# Reading a minibinder interface, mutation by mutation

Our target was the middle component of a three-component ABC system from Streptomyces.

Target sequence: MTQWLQPFTSQEESALFNPAFLAAVIRKSAEHYQTEADEPMPISLAFLVVPAAMSKRIRDTFPLTKATSLVVWVEAHERERLILQTNTSALAPAVRKGLILGAQADLFSLRDAKITATSARRIKNLVSLSQGSAEVKHILKVAERLGKSFARSGDVASIFSTWGVSAR

Starting minibinder: MTLQEIVKEKYSKMSEENKEVVKKAVKRNTGVDSIDNLSEYEADYANDYILLVTLTGGKEEVYEIFIDF

In silico complex, binder last:
């Protein structure tokens, strides 16, 4: 039994916290980051994407349009910021397993501490991970939006500072 | 074969440079100086980190990114 599942003990939540789905979430964010920034997503941002996209409270309030500045939204949403801080620590082991599985499955490469999404023509079945669930589709849309938002926000240190998350 | 034994085997095959990266990460995140007597939790961390160092090409900045939040 992996300890990282304990904060999410419902059967529905546990079914989504598998490494294959988390790899898909990470890839979704990375592909949109690299399109927006014209460079691959820094690997550390996966540790913010997953806890943010997997939190229903954050998903329900997070803006899905490009018009809203990430900094502005986070400053106005202290509760969501605090939820992310807690969940980043709790989900870091799960994010690592998603990164490992995603790289081994060639969904992305991790070279040079950047997540480079593999060409979509080489990825055969991401759709099957999202079929039949509005929740899964919403998670992936938030991951897309986070990737675009992080690409616009500047350097990694600024993004982490905005969320109030520090590495030990 | 236990996870601890798997970690020892994987670690022994790494370059000396990558061994040092892994040792630093394990020490910083668990307080343990050696990979020889890891708990199951510590071994799971070490195994994942060994894999990530390999997949990223052994870059030291990866060590800083994968520290526990």
């Amino acid at each position: 039994m992996t300890q990282w599942l304990q904060p999410f003990t419902s059967q529905e939540e546990s079914a989504l916290f598998n490494p294959a789905f988390l790899a898909a979430v990470i890839r979704k964010s990375a592909e949109h980051y690299q399109t927006e920034a014209d460079e691959p997503m820094p690997i550390s941002l996966a540790f913010l994407v997953v806890p943010a996209a997997m939190s229903k409270r954050i998903r329900d309030t997070f803006p899905l349009t490009k018009a809203t500045s990430l900094v502005v939204w986070v400053e106005a949403h202290e509760r969501e910021r605090l939820i992310l801080q807690t969940n980043t620590s709790a989900l870091a082991p799960a994010v690592r397993k998603g990164l490992i599985l995603g790289a081994q499955a060639d969904l992305f490469s991790l070279r040079d501490a950047k997540i480079t999404a593999t060409s979509a023509r080489r990825i055969k079945n991401l759709v099957s991970l999202s079929q039949g669930s509005a929740e899964v589709k919403h998670i992936l849309k938030v991951a897309e939006r986070l990737g675009k938002s992080f690409a616009r926000s500047g350097d990694v240190a600024s993004i982490f500072s905005t969320w109030g998350v520090s590495a030990r | 074969m236990t996870l601890q034994e798997i970690v020892k085997e994987k670690y022994s095959k790494m370059s000396e440079e990558n061994k040092e990266v892994v040792k630093k990460a394990v020490k910083r995140n668990t307080g343990v100086d050696s990979i020889d007597n890891l708990s199951e939790y510590e071994a799971d961390y070490a195994n994942d980190y060994i894999l990530l160092v390999t997949l990223t090409g052994g870059k030291e900045e990866v060590y800083e990114i994968f520290i526990d939040f």

Every structure and binding effect we will discuss was computed, and none was measured.

## The target's D112 loop and nearby nonpolar patch

The first design made two mutations in the binder, T56E and D68M. T56, on helix 3, only grazed target I43 and L110 through D112, while D68, on helix 4, held target R168 through a salt bridge and a backbone hydrogen bond. Predicted affinity was similar to that of the starting design, which remained the current lead.

E56 rested against target L110 and R111 and hydrogen-bonded to the backbone of target D112, but also approached that residue's negative charge. M68 kept the backbone bond and traded the salt bridge for contact with target A167. Gains and losses may have cancelled.

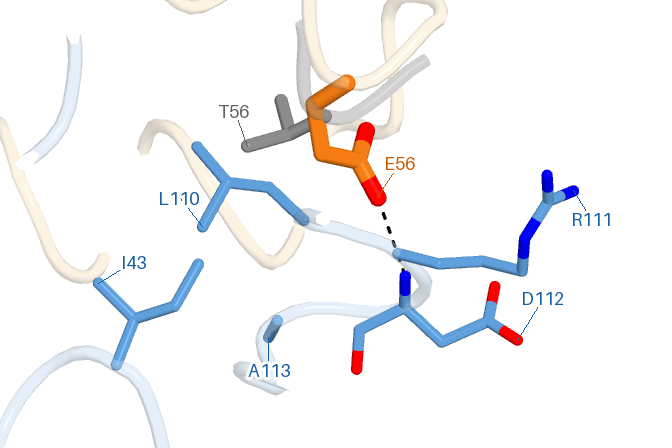
T56E beside target L110, R111 and D112, with the old side chain gray, the new one orange and target residues blue. In every panel, a dashed line is a polar contact in that particular model; the text follows the consensus of the predictions, so the two can differ.

Next came T54A and L55R, on helix 3. T54 had no lasting contact with the target, whereas L55 lay against target I100, A103 and L110. The computation gave far weaker binding, with no reliable placement of the binder. Those three partners are nonpolar, so pushing a charged arginine among them was the likelier problem, although T54A was never tested alone.

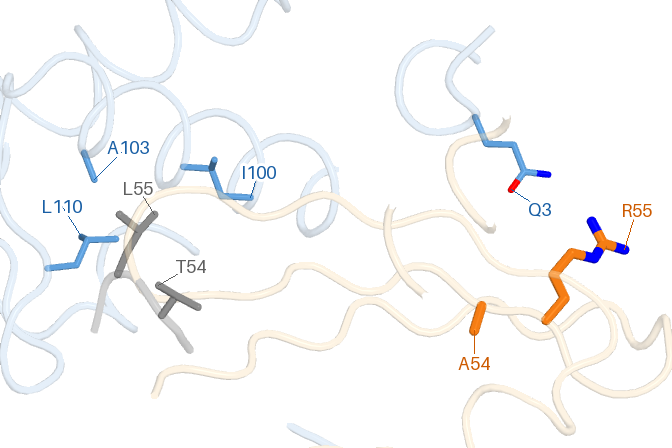
L55R and T54A, laid onto the earlier design's pose, near target I100, A103 and L110.

Now consider R28E with K59R. R28, on helix 2, hydrogen-bonded to the backbone of target R168, and K59, in a loop, leaned on target D112. With these mutations, the binder was predicted to bind worse.

R59 formed a salt bridge with target D112, and binder Y49 gained a hydrogen bond to target R96, but E28 let go of the target. An acid may have been unwelcome near the target's C-terminus, though either mutation could have been responsible.

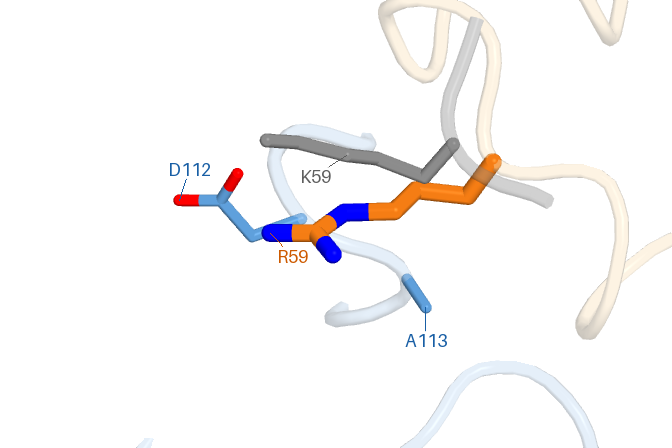
K59R beside target D112 and A113.

Another design paired L55F with I65M. L55 sat on the target's nonpolar patch, and I65, on helix 4, touched target I43, S44 and F47. By prediction, affinity probably sank far below the current lead's, and no trustworthy complex emerged. Both replacements were hydrophobic, which suggests that shape mattered too: the ring may have been too bulky, or methionine a poor substitute for branched isoleucine.

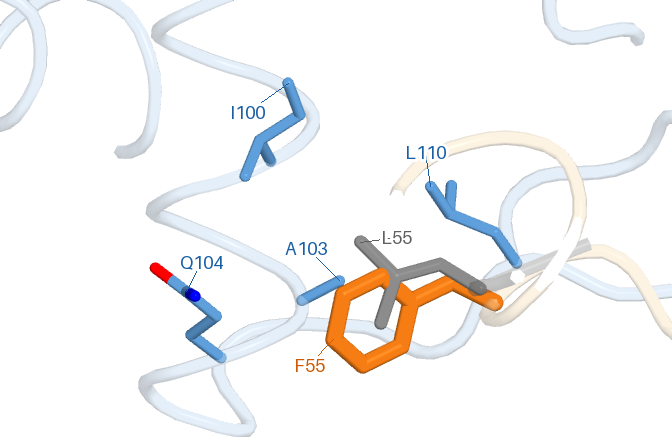
L55F among target I100, A103, Q104 and L110.

Then T54I was tried alone, at the helix 3 position that lacked a steady partner. The model expected binding to rise, and this design became the current lead.

I54 merely brushed target R111, while hydrogen bonds from binder R28 to target R168 and from binder F69 to target S89 disappeared. The contacts did not explain the gain. Isoleucine generally suits a helix better than threonine, so it may have steadied the binder itself.

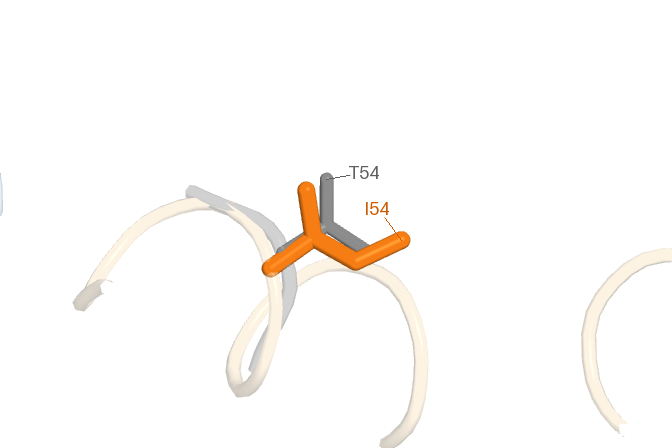
T54I, with no target residue near enough to be drawn.

## Helices 3 and 4 around target R96, K97 and F47

On that background came D48A and I67G. D48, on helix 3, formed a salt bridge with target K97 and touched target I100, while I67, on helix 4, skimmed target R96. Predicted affinity was far lower than the current lead's, and the binder could not be placed with confidence. Alanine removed the charge behind the salt bridge, and glycine tends to loosen helices, so either could have contributed.

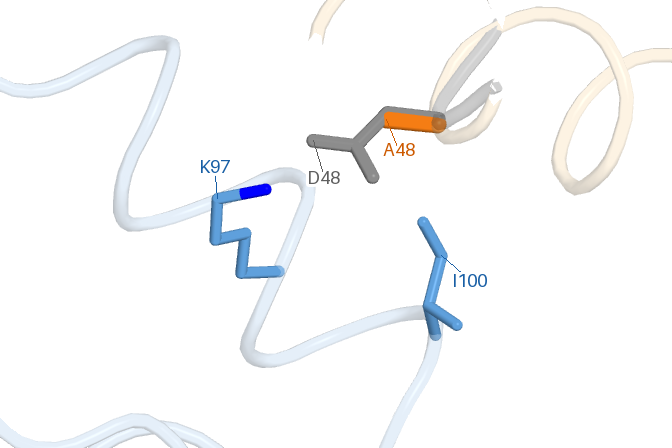
D48A, superimposed on the earlier design's pose, with target K97 and I100.

What about D48E with F66W? D48 again began paired with target K97, and F66, on helix 4, made only glancing contact with target F47. Binding was computed to be much weaker, leaving no dependable contacts to inspect. Glutamate kept the charge, so perhaps its extra length spoiled the geometry, or perhaps tryptophan was too large for the space.

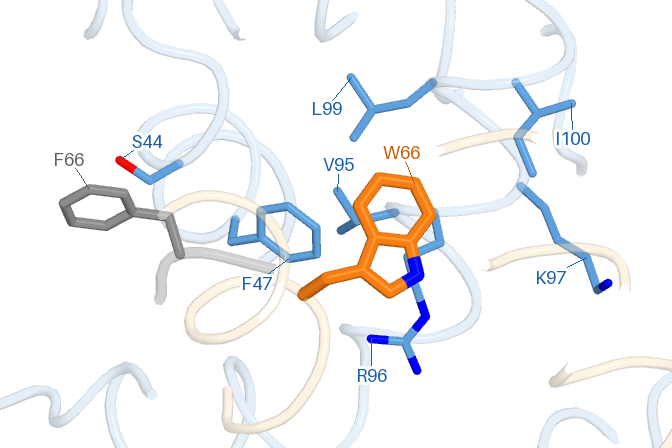
F66W, laid onto the earlier design's pose, near target F47, R96, L99 and I100.

The following design combined L51D and D68N. L51, on helix 3, rested on target I100, and D68 shared a backbone hydrogen bond with target R168. With both mutations, the binder was expected to bind better, and they joined T54I in the current lead.

D51 still touched target I100, while N68 settled against target A167 and R168. Binder D48 added a salt bridge to target R96, and binder E61 and I65 reached target A113 and I43, respectively. More negative charge on helix 3 may have suited the target's nearby basic residues, but neither mutation could claim the credit alone.

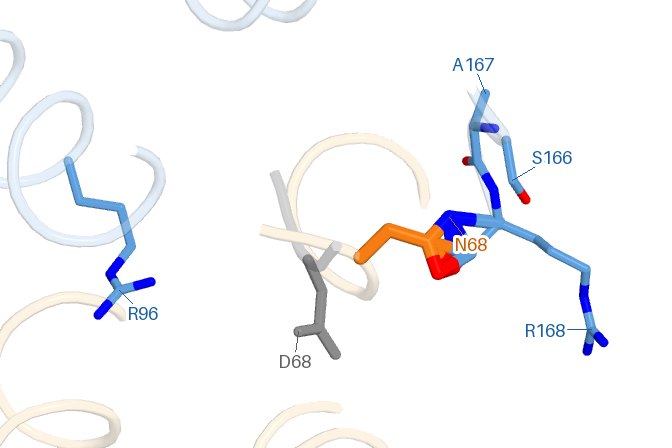
D68N with target R96, S166, A167 and R168.

That brings us to D48E with F69Q. D48 now bridged to both R96 and K97 of the target. F69, the binder's terminal residue, nestled against target F47, T88, A92 and F160, its backbone hydrogen-bonded to target R96. Modelled affinity probably dropped far below the current lead's, with no convincing bound arrangement. Glutamine seemed a poor match for an aromatic pocket, although D48E had now appeared in two large losses.

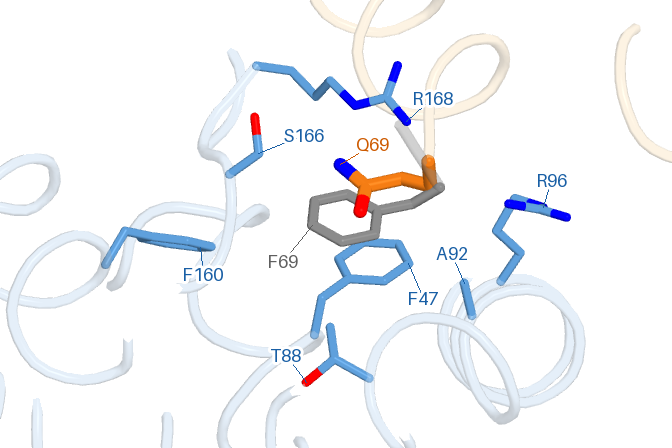
F69Q among target F47, T88, A92, R96 and F160.

Next were L52N and E61Q. L52, on helix 3, lay across target R96 and I100, and E61, on helix 4, touched target A113. The model expected binding to fall sharply and could not settle on a complex. Leucine can cover both isoleucine and the hydrocarbon stem of arginine, which short, polar asparagine would probably do badly. The part played by E61Q remained unknown.

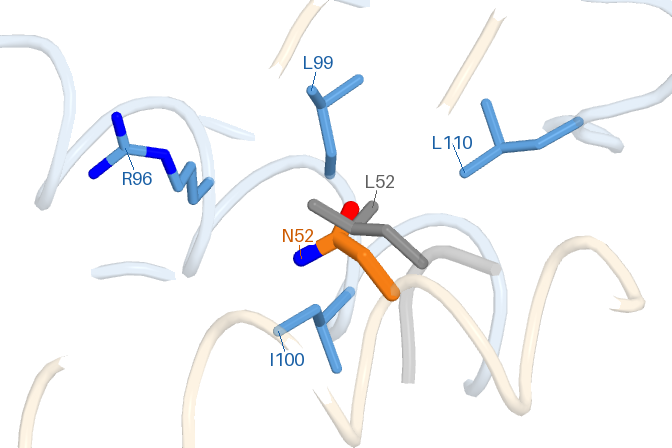
L52N near target R96, L99, I100 and L110.

D48A then returned alongside I65K. D48 held its salt bridges to target R96 and K97, and I65 contacted target I43, S44 and A113. Against the current lead, predicted affinity was far lower, and the bound position was uncertain. Plausibly, the design removed charge where the target welcomed it and added charge against a largely nonpolar surface.

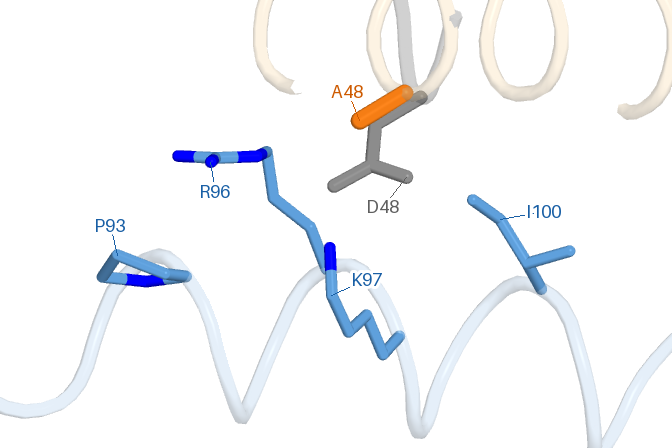
D48A, overlaid on the earlier design's pose, with target P93, R96, K97 and I100.

D48F came by itself, replacing the same aspartate beside target R96, K97 and I100. The calculation returned far weaker binding and no credible docking arrangement. Here we can assign the effect to one position. Together with the alanine and glutamate designs, it suggested that this basic site preferred a side chain both short and acidic.

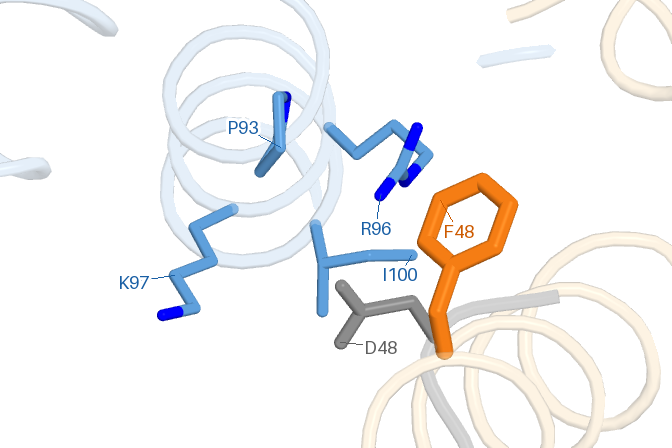
D48F beside target P93, R96, K97 and I100.

On helix 4, E60K was paired with F66L. E60 had no regular target partner, while F66 by now pressed on target I43 and F47. Once these mutations were made, the binder was predicted to bind better, and both were carried into the current lead.

K60 stayed clear of the target, and L66 only lightly met target I43. Binder F69 exchanged target T88 for S44, and binder I65 lost target I43. These contacts offered no clear explanation, though lysine might have eased repulsion within an acidic stretch of the binder.

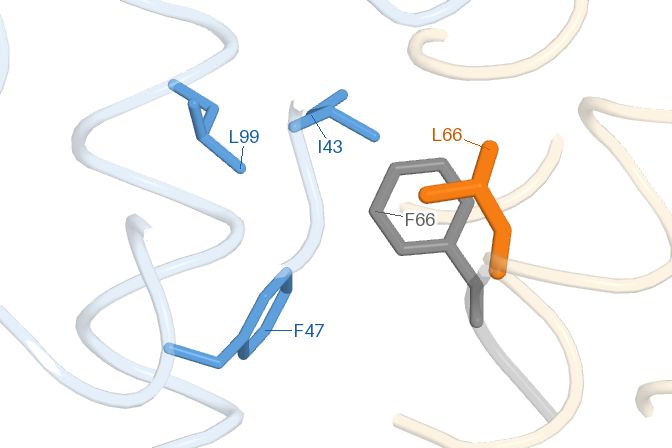
F66L with target I43, F47 and L99.

Then came L52N with V62M. L52 still covered target R96 and I100, and V62, on helix 4, sat against target A113. The prediction was that affinity probably fell far below the current lead's, and it gave no secure pose. A second large loss involving L52N pointed toward a need for leucine's nonpolar bulk, though the longer methionine might also have crowded the target's loop.

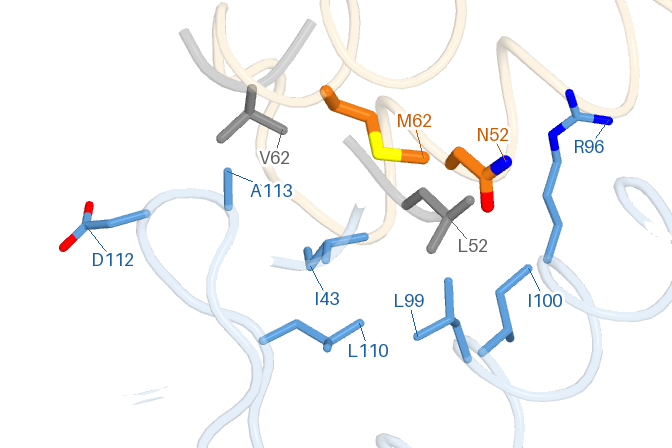
L52N and V62M near target R96, I100, D112 and A113.

## Along helix 3 and out to the target's C-terminus

Y41K and Y49F changed two tyrosines on helix 3, neither in sustained contact with the target. The model expected binding to rise, and the pair entered the current lead. Neither new residue engaged the target, so contacts could not account for the result. Any benefit was presumably indirect, perhaps through the binder's fold or overall charge.

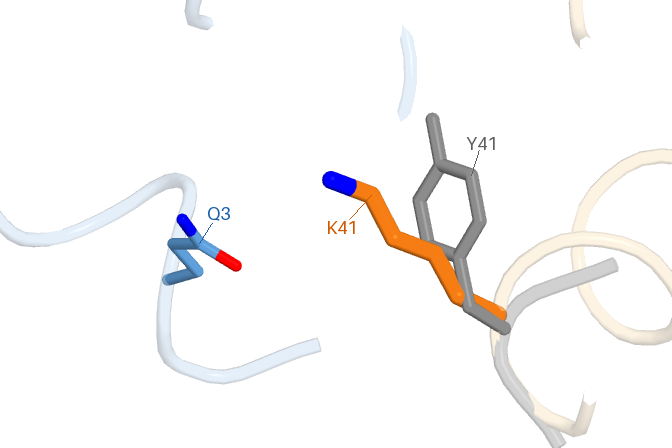
Y41K with target Q3.

K41E then reversed the charge of that new lysine, which had no steady partner. Predicted affinity was similar, so the current lead kept K41. E41 also stayed off the target, and binder L55 lost touch with target L110. This suggested that positive charge at position 41 had not driven the previous gain.

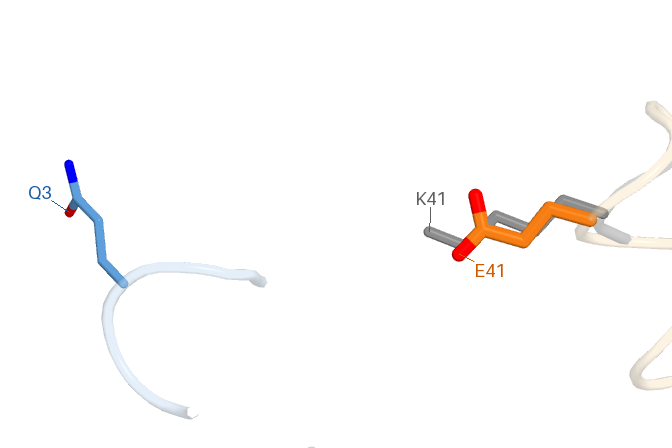
K41E with target Q3.

Further along helix 3 came Y45K and L55Q. Y45 leaned on target R96, and L55 covered target I100, A103 and L110. Computed binding was far weaker.

K45 scarcely reached target R96, and Q55 kept target A103 and L110 but lost I100. Binder F49 picked up target R96, while binder V62 lost target D112. Lysine beside an arginine could have been repulsive, and glutamine probably suited the nonpolar patch poorly, but the two effects could not be separated.

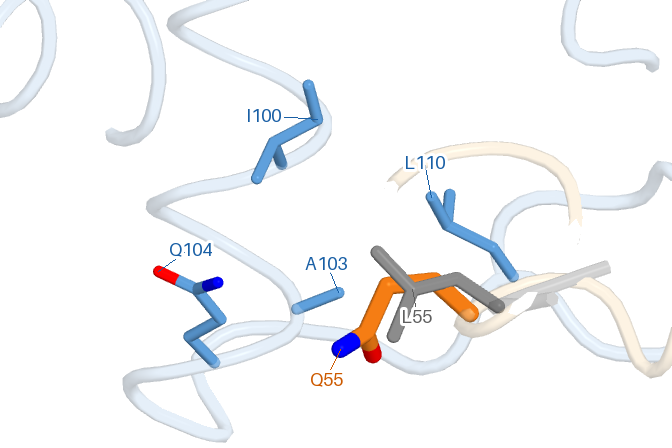
L55Q among target I100, A103, Q104 and L110.

Now take R28Q with L55V. In the current lead, R28 once more hydrogen-bonded to the backbone of target R168, and L55 occupied its usual patch. With these mutations, the binder was predicted to bind about equally well, and neither was kept.

Q28 only grazed target R168, and V55 retained just target A103. Binder T56 lost a backbone bond to target D112, while binder L66 gained contact with target F47. Apparently the R28 bond was dispensable, and position 55 could accept a smaller aliphatic residue more readily than a polar or aromatic one.

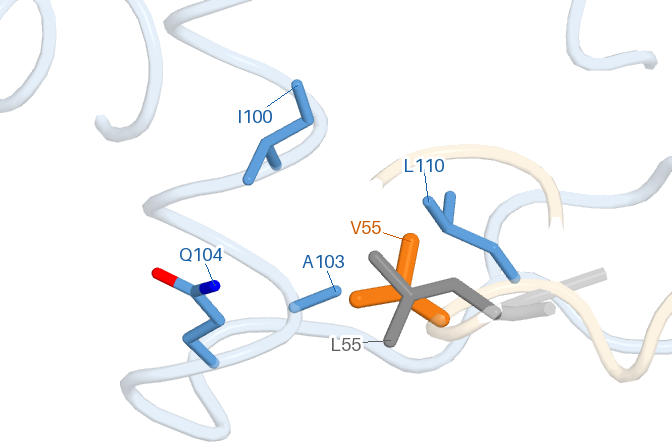
L55V among target I100, A103, Q104 and L110.

Another pairing was N29D with F69D. N29, on helix 2, hydrogen-bonded to target R168, while F69 lay against target S44, F47 and F160, with a backbone bond to target R96. The model expected binding to fall steeply and found no reliable pose. As with F69Q, a polar residue had replaced the ring in an aromatic pocket, making that the likelier cause, though N29D may have contributed.

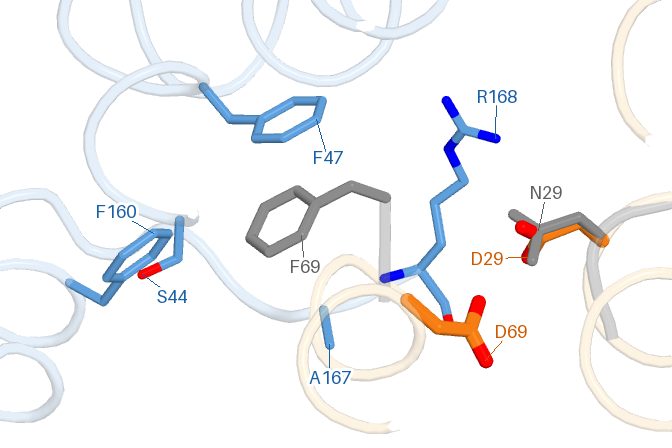
F69D and N29D, laid onto the earlier design's pose, near target F47, F160 and R168.

## The interface as a whole

The best design was the one that introduced Y41K and Y49F, on top of T54I, L51D, D68N, E60K and F66L. It was predicted to bind far better than the start, with a confidently modelled interface.

Final sequence: MTLQEIVKEKYSKMSEENKEVVKKAVKRNTGVDSIDNLSEKEADYANDFIDLVILTGGKKEVYEILINF

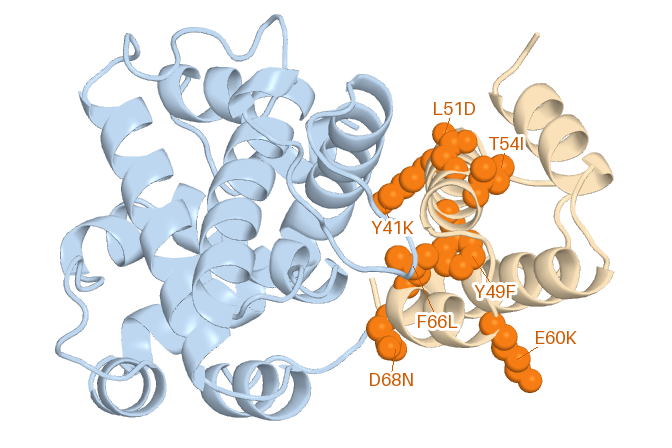
The whole final complex, with the target pale blue, the binder pale orange and side chains that differ from the start as orange spheres.

So what did this target want? The predictions favored a helix presenting acids to target R96 and K97, above all a short aspartate at binder position 48, supported by binder D44. Around those charges they favored nonpolar cover: binder Y45 and L52 against target R96, and leucine or perhaps valine at position 55 on the patch around target A103. They also favored phenylalanine at position 69, against target F47 and F160. At the edges, binder T56, K59 and V62 met the target's D112 loop, while binder R28, N29 and N68 held target R168.

The changes to avoid were replacing binder D48, putting polar or charged residues at positions 52, 55, 65 or 69, and possibly placing lysine at 45 or larger rings at 55 and 66. Of those positions, only 48 was tested alone, so the rest remain inferences from paired mutations. The predicted gains came from keeping binder D48, L52, L55 and F69 in place while the residues around them changed.